Interviewer: The target is a nucleotidyltransferase family protein from Pseudomonas.

Target sequence: MTAPPRNAAEIIDLLARDPERMHLLRTVLEHGPAGAWIGAGFVRNAVWDALHGYATATPLADVDVLYFDPQQLDAAPDLAWEERLTRVCPHVPWSVRNQARMHLRNGDAAYADVAAALCHWPEVCTAVAVRLSGEQLELLAPLGV

Starting minibinder: SKEEAKEIFRRIGDKFFTGRIEKEEFAKEIKELFKEYKLDEDFIEQFFNLGEILKKLGIELEF

A model of the two together, with the target as the first chain:
């Protein structure tokens, strides 16, 4: 049993060894919004499975794609991105949401980027995201890991 | 159990904070969770900044 990840590098190694998650990350890189992240349960559940030593991975409920476009705050582009991702990779429960509009309903000042939005989430292990940048995995964890 | 409640909260939180559901549905689901599992202030304190988040959203929970 591999020791649970304790830092960003170990989380990245854990994700890099997961072919299903890597496939989803590449799908978002190639077909999703520019610079998009996959966050919340996608990362949290991988860490949770490692911490508990599960032989079978926890099923992914939704794959949360997060991006930041302050020039387009309507929800219609989000639905279009979801439709495109579903066409490329069906049977994945894609959710695409532009984080640039979330401050309005959250009662916050406008966010500067995805990291700022994550700072307002209630659980450190949930306020994380990951993406492929070229061939490198990049982890976003503004509250720490 | 309190463990089950925490997992349910995580799923509700994923929906709201990523932007899948709005404040009204979030409030409804959280109130139902707290009622069903008889949760109190101690549960809120297990999370980062949840009390302040609920205050900003205008969500009042009964204990």
């Amino acid at each position: 049993m591999t020791a649970p990840p304790r830092n960003a590098a170990e989380i990245i190694d854990l994700l890099a060894r997961d072919p299903e998650r890597m496939h989803l990350l590449r799908t978002v890189l190639e077909h999703g919004p520019a610079g998009a992240w996959i966050g919340a349960g996608f990362v949290r559940n991988a860490v949770w499975d490692a911490l508990h030593g599960y032989a079978t991975a926890t099923p992914l409920a939704d794959v949360d794609v997060l991006y930041f476009d302050p020039q387009q705050l309507d929800a219609a582009p989000d639905l279009a991105w979801e439709e495109r991702l579903t066409r490329v990779c069906p049977h994945v429960p894609w959710s695409v949401r532009n984080q640039a509009r979330m401050h309005l309903r959250n009662g916050d000042a406008a966010y500067a980027d995805v990291a700022a939005a994550l700072c307002h989430w209630p659980e450190v292990c949930t306020a994380v995201a990951v993406r492929l940048s070229g061939e490198q995995l990049e982890l976003l964890a503004p509250l720490g890991v | 159990s309190k463990e089950e409640a925490k997992e349910i909260f995580r799923r509700i939180g994923d929906k709201f904070f990523t932007g899948r559901i709005e404040k009204e549905e979030f409030a409804k689901e959280i109130k139902e969770l707290f009622k069903e599992y008889k949760l109190d202030e101690d549960f809120i304190e297990q999370f980062f900044n949840l009390g302040e988040i609920l205050k900003k959203l205008g969500i009042e929970l009964e204990f």

Designer: All structures and binding outcomes here are computed predictions, not measurements.

Interviewer: The first round is F16Y. The binder's F16 rests against target R105 and hydrogen-bonds to it through the backbone. Does the mutation compromise recognition?

Designer: No, predicted recognition improves, and this becomes the reference, the design to beat. Y16 keeps those contacts and adds hydrogen bonds to target N106 and the R105 backbone. The hydroxyl probably helps by finding polar partners while the ring stays put.

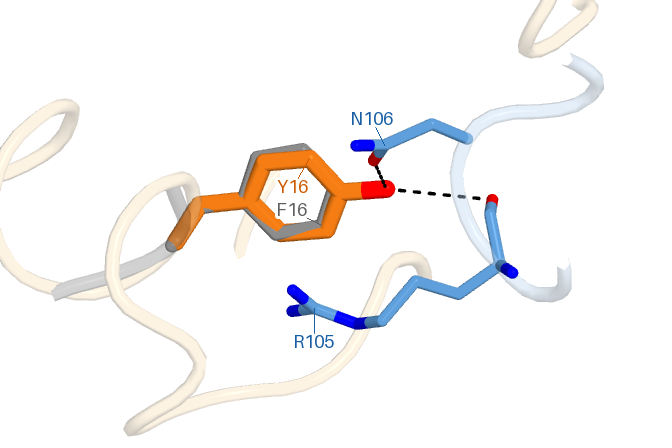
F16Y beside target R105 and N106, with the old side chain gray, the new one orange and target residues blue. Each close-up shows one of several predicted models, with close polar atoms joined by dashes; the description keeps to bonds found in a majority of the models.

Interviewer: In the binder's first helix, R10 forms a salt bridge with target E123, D14 forms one with target R44, and Y16 holds target R105 and N106. What would you anticipate from R10T/D14Y/Y16W?

Designer: A steep predicted decline, with no reliable bound arrangement. Losing both charges and the hydroxyl while adding bulk could explain it, but no single mutation can be blamed.

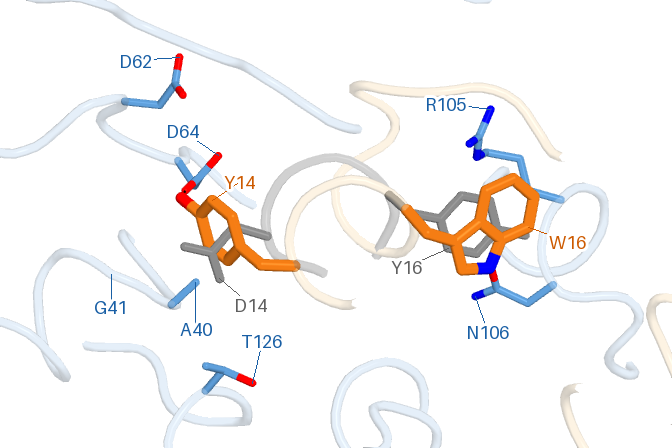
D14Y and Y16W near target D62, D64, R105 and N106.

Interviewer: Now the binder's loops. G19 makes a backbone hydrogen bond to target R97. F47 lies against target P122 and E123, and F48 against target P122 and L143. How does G19D/F47Y/F48H stack up?

Designer: Ahead in the prediction, so all three carry forward. D19 forms salt bridges with target R97, R101 and R105, a natural setting for a carboxylate. H48 adds a hydrogen bond to the backbone of target C119, and Y47 keeps the old contacts. The new polar links plausibly outweigh a few lost by binder T18 and R20, though the credit is shared.

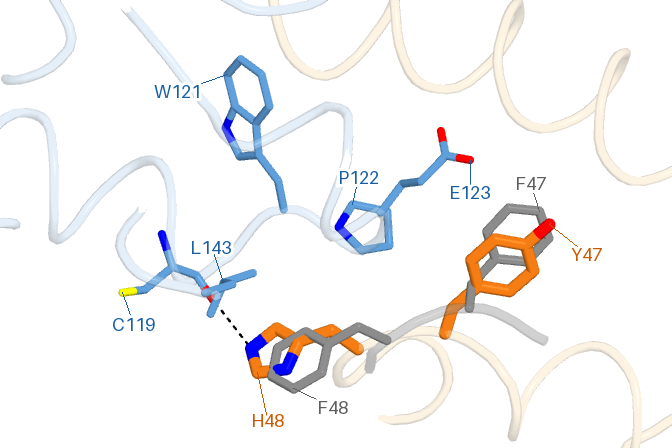
F48H and F47Y beside target C119, P122, E123 and L143.

Interviewer: Binder R20 pairs with target D62 and D64. How should R20K rank?

Designer: Above the reference in predicted binding, and it takes over. Lysine keeps both salt bridges and adds a hydrogen bond to target S95. Its compact charged tip may fit better among those partners.

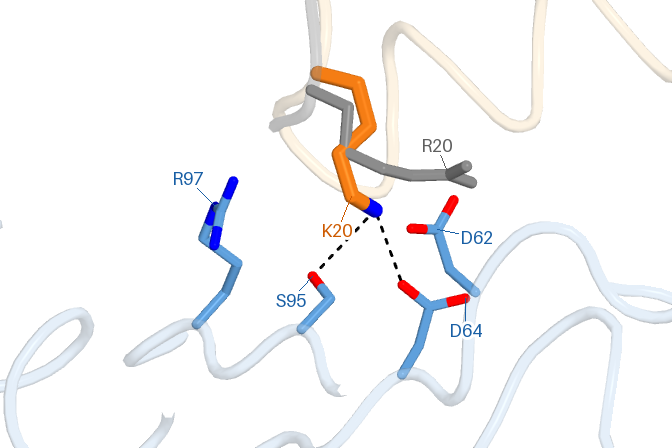
R20K with target D62, D64, S95 and R97.

Interviewer: Binder F17 sits against target W121 and P122. What's F17W likely to do to binding?

Designer: Likely nothing, so the reference stands. Tryptophan touches the same residues, while binder T18 loses contact with W121. The larger ring seems to fit without offering more.

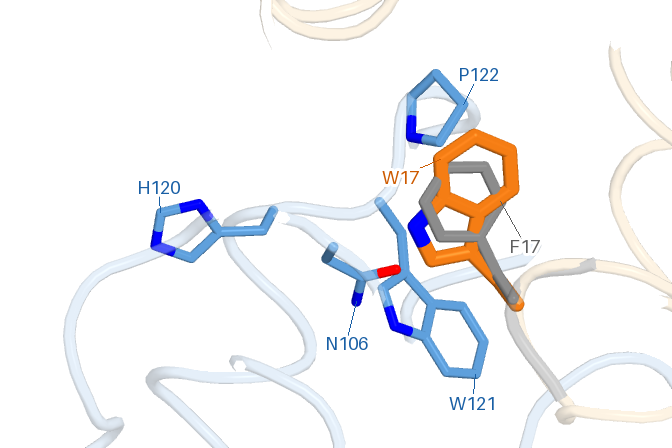
F17W beside target W121 and P122.

Interviewer: Binder G13 has no steady contact, F17 meets target W121 and P122, and L57 touches target N106. Would you expect G13F/F17W/L57F to destabilise the complex?

Designer: Yes, it is likely destabilised severely, and no convincing complex emerges. F17W is tolerated alone, so crowding from one or both new phenylalanines is the likelier cause.

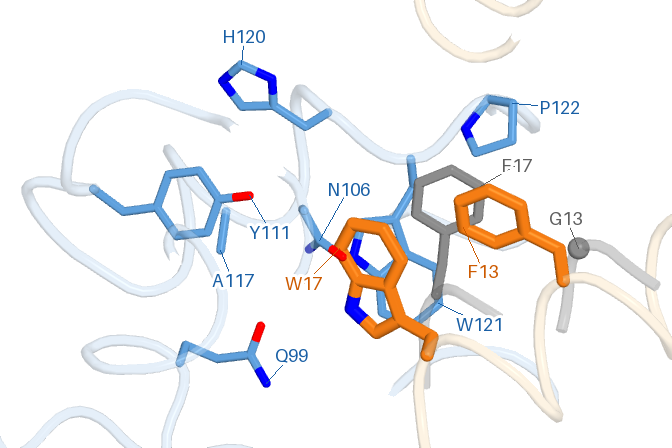
F17W and G13F near target N106, H120, W121 and P122.

Interviewer: Does G13F alone, at that noncontacting spot in the first helix, compromise recognition?

Designer: Yes, predicted recognition suffers badly. F13 reaches target P122, E123 and T126, but binder F9 and L50 lose touch with P122. Glycine apparently leaves room for a close approach that a ring obstructs. This mutation could account for the previous round by itself.

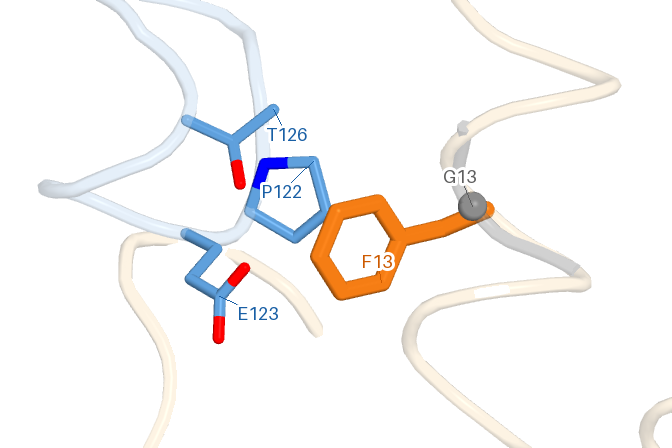
G13F with target P122, E123 and T126.

Interviewer: Binder D19 pairs with target R97, R101 and R105. If you tried D19W, what would you anticipate?

Designer: A large decline in predicted binding. Tryptophan lies against those arginines and target M102, but the salt bridges vanish. Binder E22 also loses its bridge to R105, and Y16 its bond to the R105 backbone. Packing seems a poor substitute for charge here.

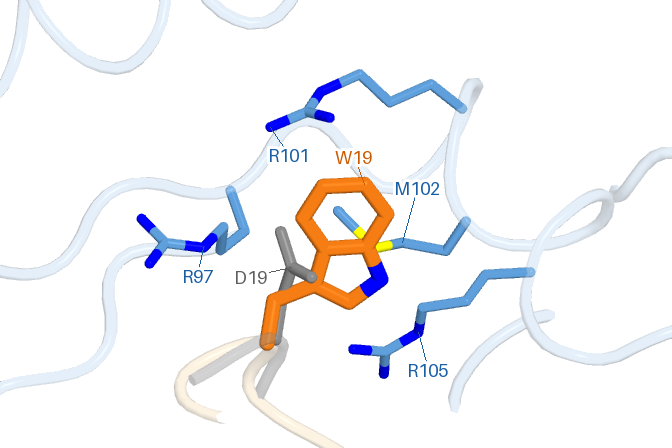
D19W among target R97, R101, M102 and R105.

Interviewer: Binder F17 contacts target W121 and P122, E22 pairs with target R105, and E41 has no steady partner. How does F17W/E22T/E41K compare with the reference?

Designer: Roughly level in the prediction, so it isn't kept. W17 behaves as before, K41 finds no partner, and T22 only grazes R105. The E22 salt bridge looks dispensable, perhaps because D19 already pairs with that arginine.

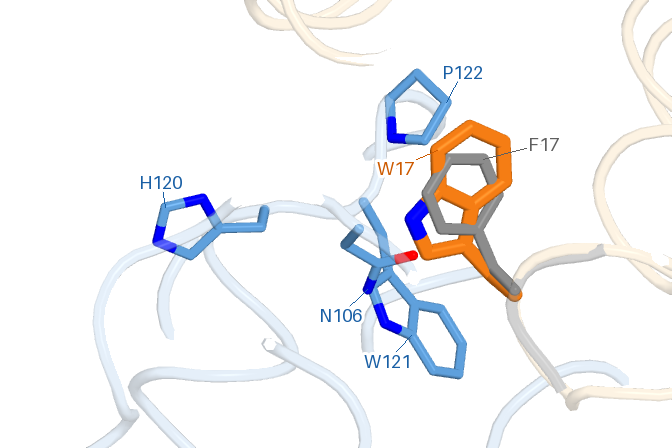
F17W near target H120, W121 and P122.

Interviewer: Binder A5, early in the first helix, makes no lasting target contact. Where should A5V rank?

Designer: Level with the reference in predicted binding, and it stays out. Valine makes no steady contact either. Binder L50 loses touch with target P122, apparently at little cost.

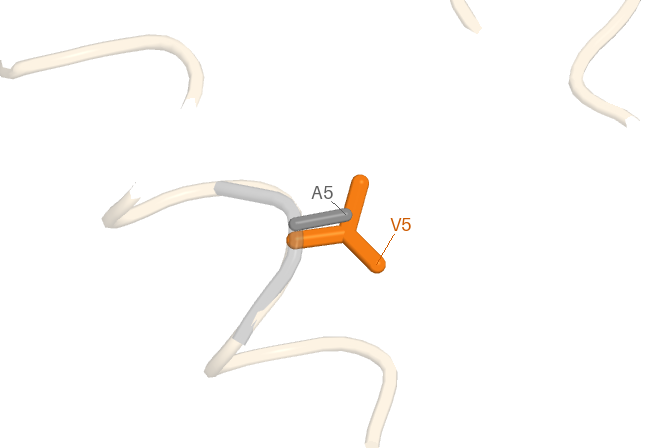
A5V, with no target residue close enough to be drawn.

Interviewer: Binder F17 and L50 both touch target P122, and D19 faces the target's arginines. What's F17E/D19N/L50Q likely to do?

Designer: Likely diminish binding greatly, leaving no dependable placement. Polar groups replace greasy ones around the proline, and asparagine removes the charge at 19. Either change could hurt, and this round can't separate them.

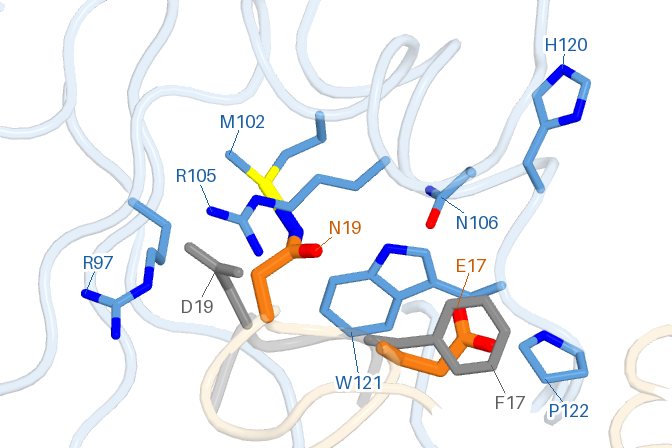
D19N and F17E near target R97, R105, W121 and P122.

Interviewer: Binder I21 hydrogen-bonds to target R105 through its backbone. Would you expect I21G to destabilise the complex?

Designer: Yes, markedly: the prediction no longer settles on a binding mode. Glycine could make the same bond, so the contacts don't explain it. Isoleucine may brace the loop carrying D19 and K20, which glycine would loosen.

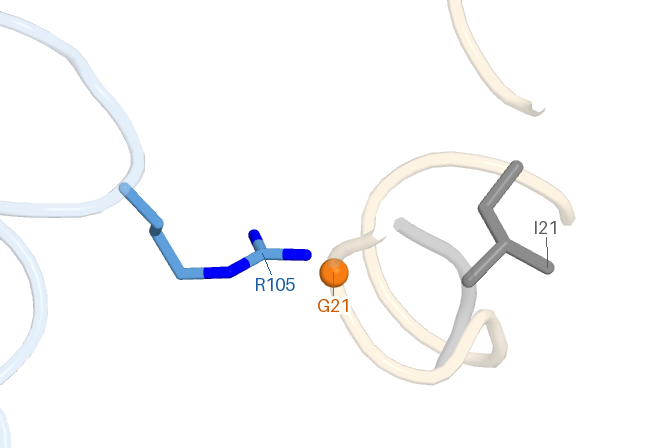
I21G laid onto the reference's pose, with target R105.

Interviewer: Back to binder D19 and its salt bridges to the target's arginines. Does D19I compromise recognition?

Designer: Yes, predicted recognition drops sharply, with no trustworthy docking. Isoleucine can't balance their charge, and its branched shape may strain the loop.

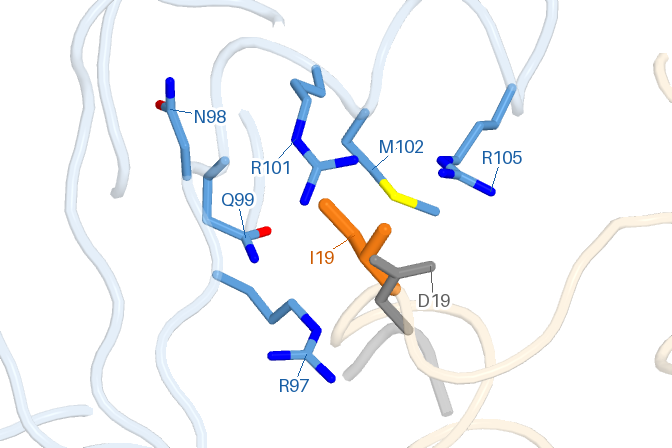
D19I near target R97, R101, M102 and R105.

Interviewer: L57, in the binder's fourth helix, leans on target N106. What would you anticipate from L57Y?

Designer: A decline in predicted binding. Y57 and binder K56 gain hydrogen bonds to the N106 backbone, and binder N49 to that of target H120. Binder E22 and L50 lose contacts, but similar losses were tolerated earlier, so the contacts don't readily explain the result.

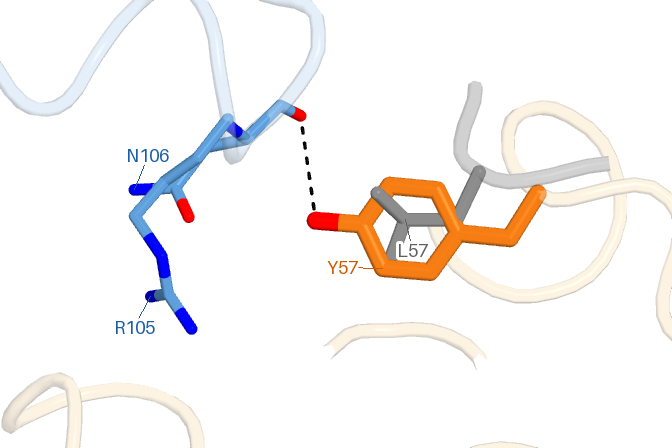
L57Y beside target R105 and N106.

Interviewer: Binder D14 pairs with target R44 but also sits near the like-charged target E123. How does D14S stack up?

Designer: Behind the reference, as modelled. Serine merely brushes target T126. Binder E7 picks up R44, but R10 loses its salt bridge to E123. The aspartate probably supports a charge network worth more than the repulsion it costs.

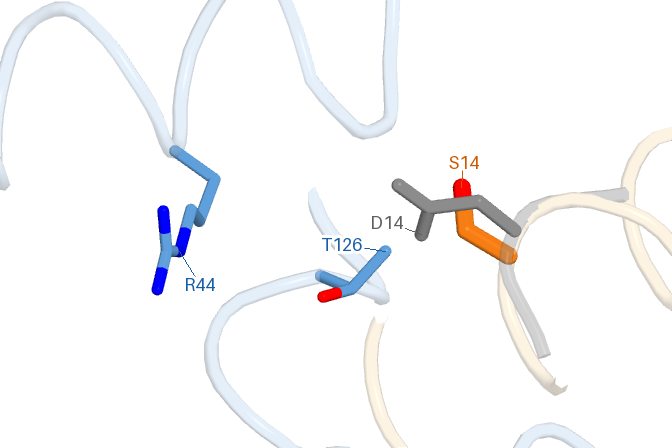
D14S with target R44 and T126.

Interviewer: How should D19H rank, replacing the binder aspartate that bridges to target R97, R101 and R105?

Designer: Far below the reference in predicted binding. Histidine keeps the backbone bond to R97 and still nestles against R97, M102 and R105, but forms no salt bridges. As with tryptophan and isoleucine, the missing negative charge is the likely problem.

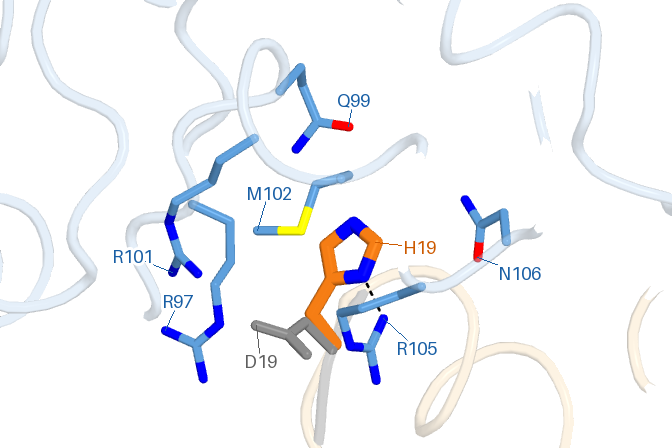
D19H among target R97, R101, M102 and R105.

Interviewer: Binder I21 bonds to target R105 through its backbone, I53 touches target P122, and L57 touches target N106. What's I21G/I53M/L57I likely to do?

Designer: Likely weaken binding drastically, with no credible bound structure. I21G does that alone, so we learn little about the other two mutations.

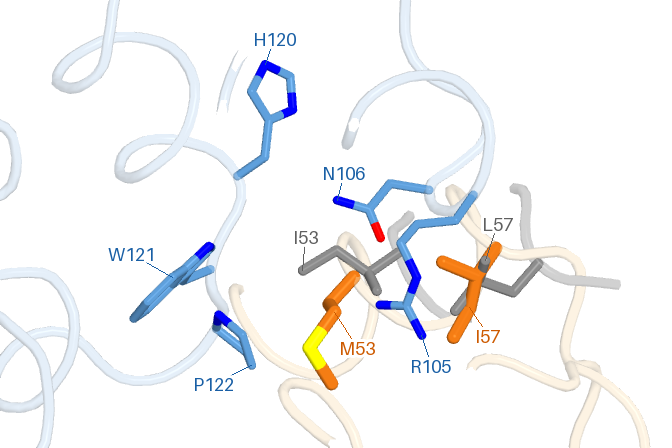
I53M and L57I laid onto the reference's pose, near target N106, W121 and P122.

Interviewer: Binder R10 pairs with target E123 while lying against the positively charged target R44. Would you expect R10H to destabilise the complex?

Designer: Yes, it is likely destabilised. Histidine contacts target R44, W48 and E123, but only a hydrogen bond replaces the salt bridge. Arginine's reach and charge seem to be worth the nearby repulsion.

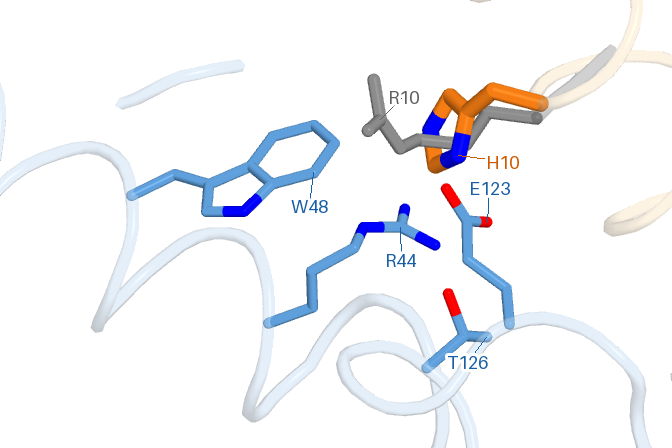
R10H with target R44, W48 and E123.

Interviewer: Binder D19 engages the target's arginines, K20 engages target D62, D64 and S95, and H48 bonds to the backbones of target C119 and P122. Does D19G/K20R/H48L compromise recognition?

Designer: Yes, predicted recognition falls a long way. G19 keeps only its backbone bond to R97, R20 lacks the S95 hydrogen bond, and L48 loses the C119 bond while touching target P122 and V124. Undoing these earlier polar gains together probably explains the drop.

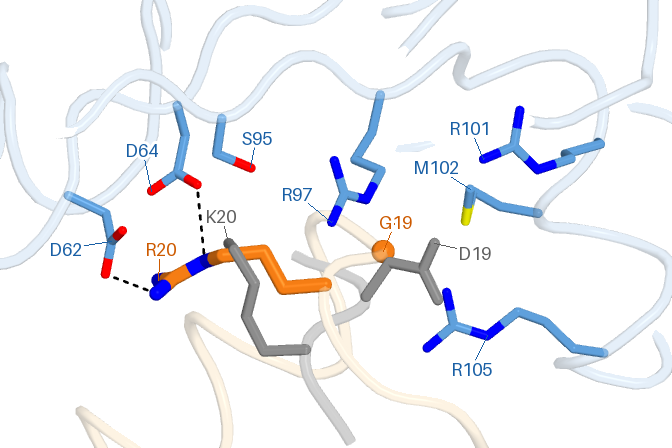
K20R and D19G near target D62, D64, S95, R97, R101 and R105.

Interviewer: Which design comes out best overall?

Designer: The reference from round four, carrying F16Y/G19D/R20K/F47Y/F48H. It has a confidently modelled interface and is predicted to bind far better than the start.

Final sequence: SKEEAKEIFRRIGDKYFTDKIEKEEFAKEIKELFKEYKLDEDFIEQYHNLGEILKKLGIELEF

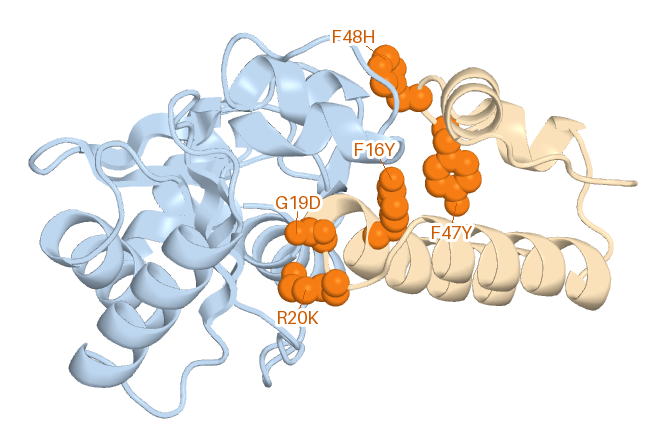
The final complex, with the target pale blue, the binder pale orange and side chains that differ from the start as orange spheres.

Interviewer: What does this target want from a binder?

Designer: The predictions favor matched charges: aspartate at binder position 19 for target R97, R101 and R105, and lysine at 20 for target D62, D64 and S95. Binder R10 and D14 complement target E123 and R44, and tyrosine at 16 supplies both a ring and hydrogen bonds for target R105 and N106.

Around target P122, they favor an aromatic at binder position 17, supported by F9, Y47, H48 and I53. H48 also reaches the target backbone, though its benefit isn't isolated. Keep glycine at 13, isoleucine at 21 and leucine at 57, while positions 5, 22 and 41 appear more forgiving.

Avoid bulk at 13, glycine at 21, and giving up the charges at 10, 14 and especially 19. Extra contacts alone don't ensure better predicted binding.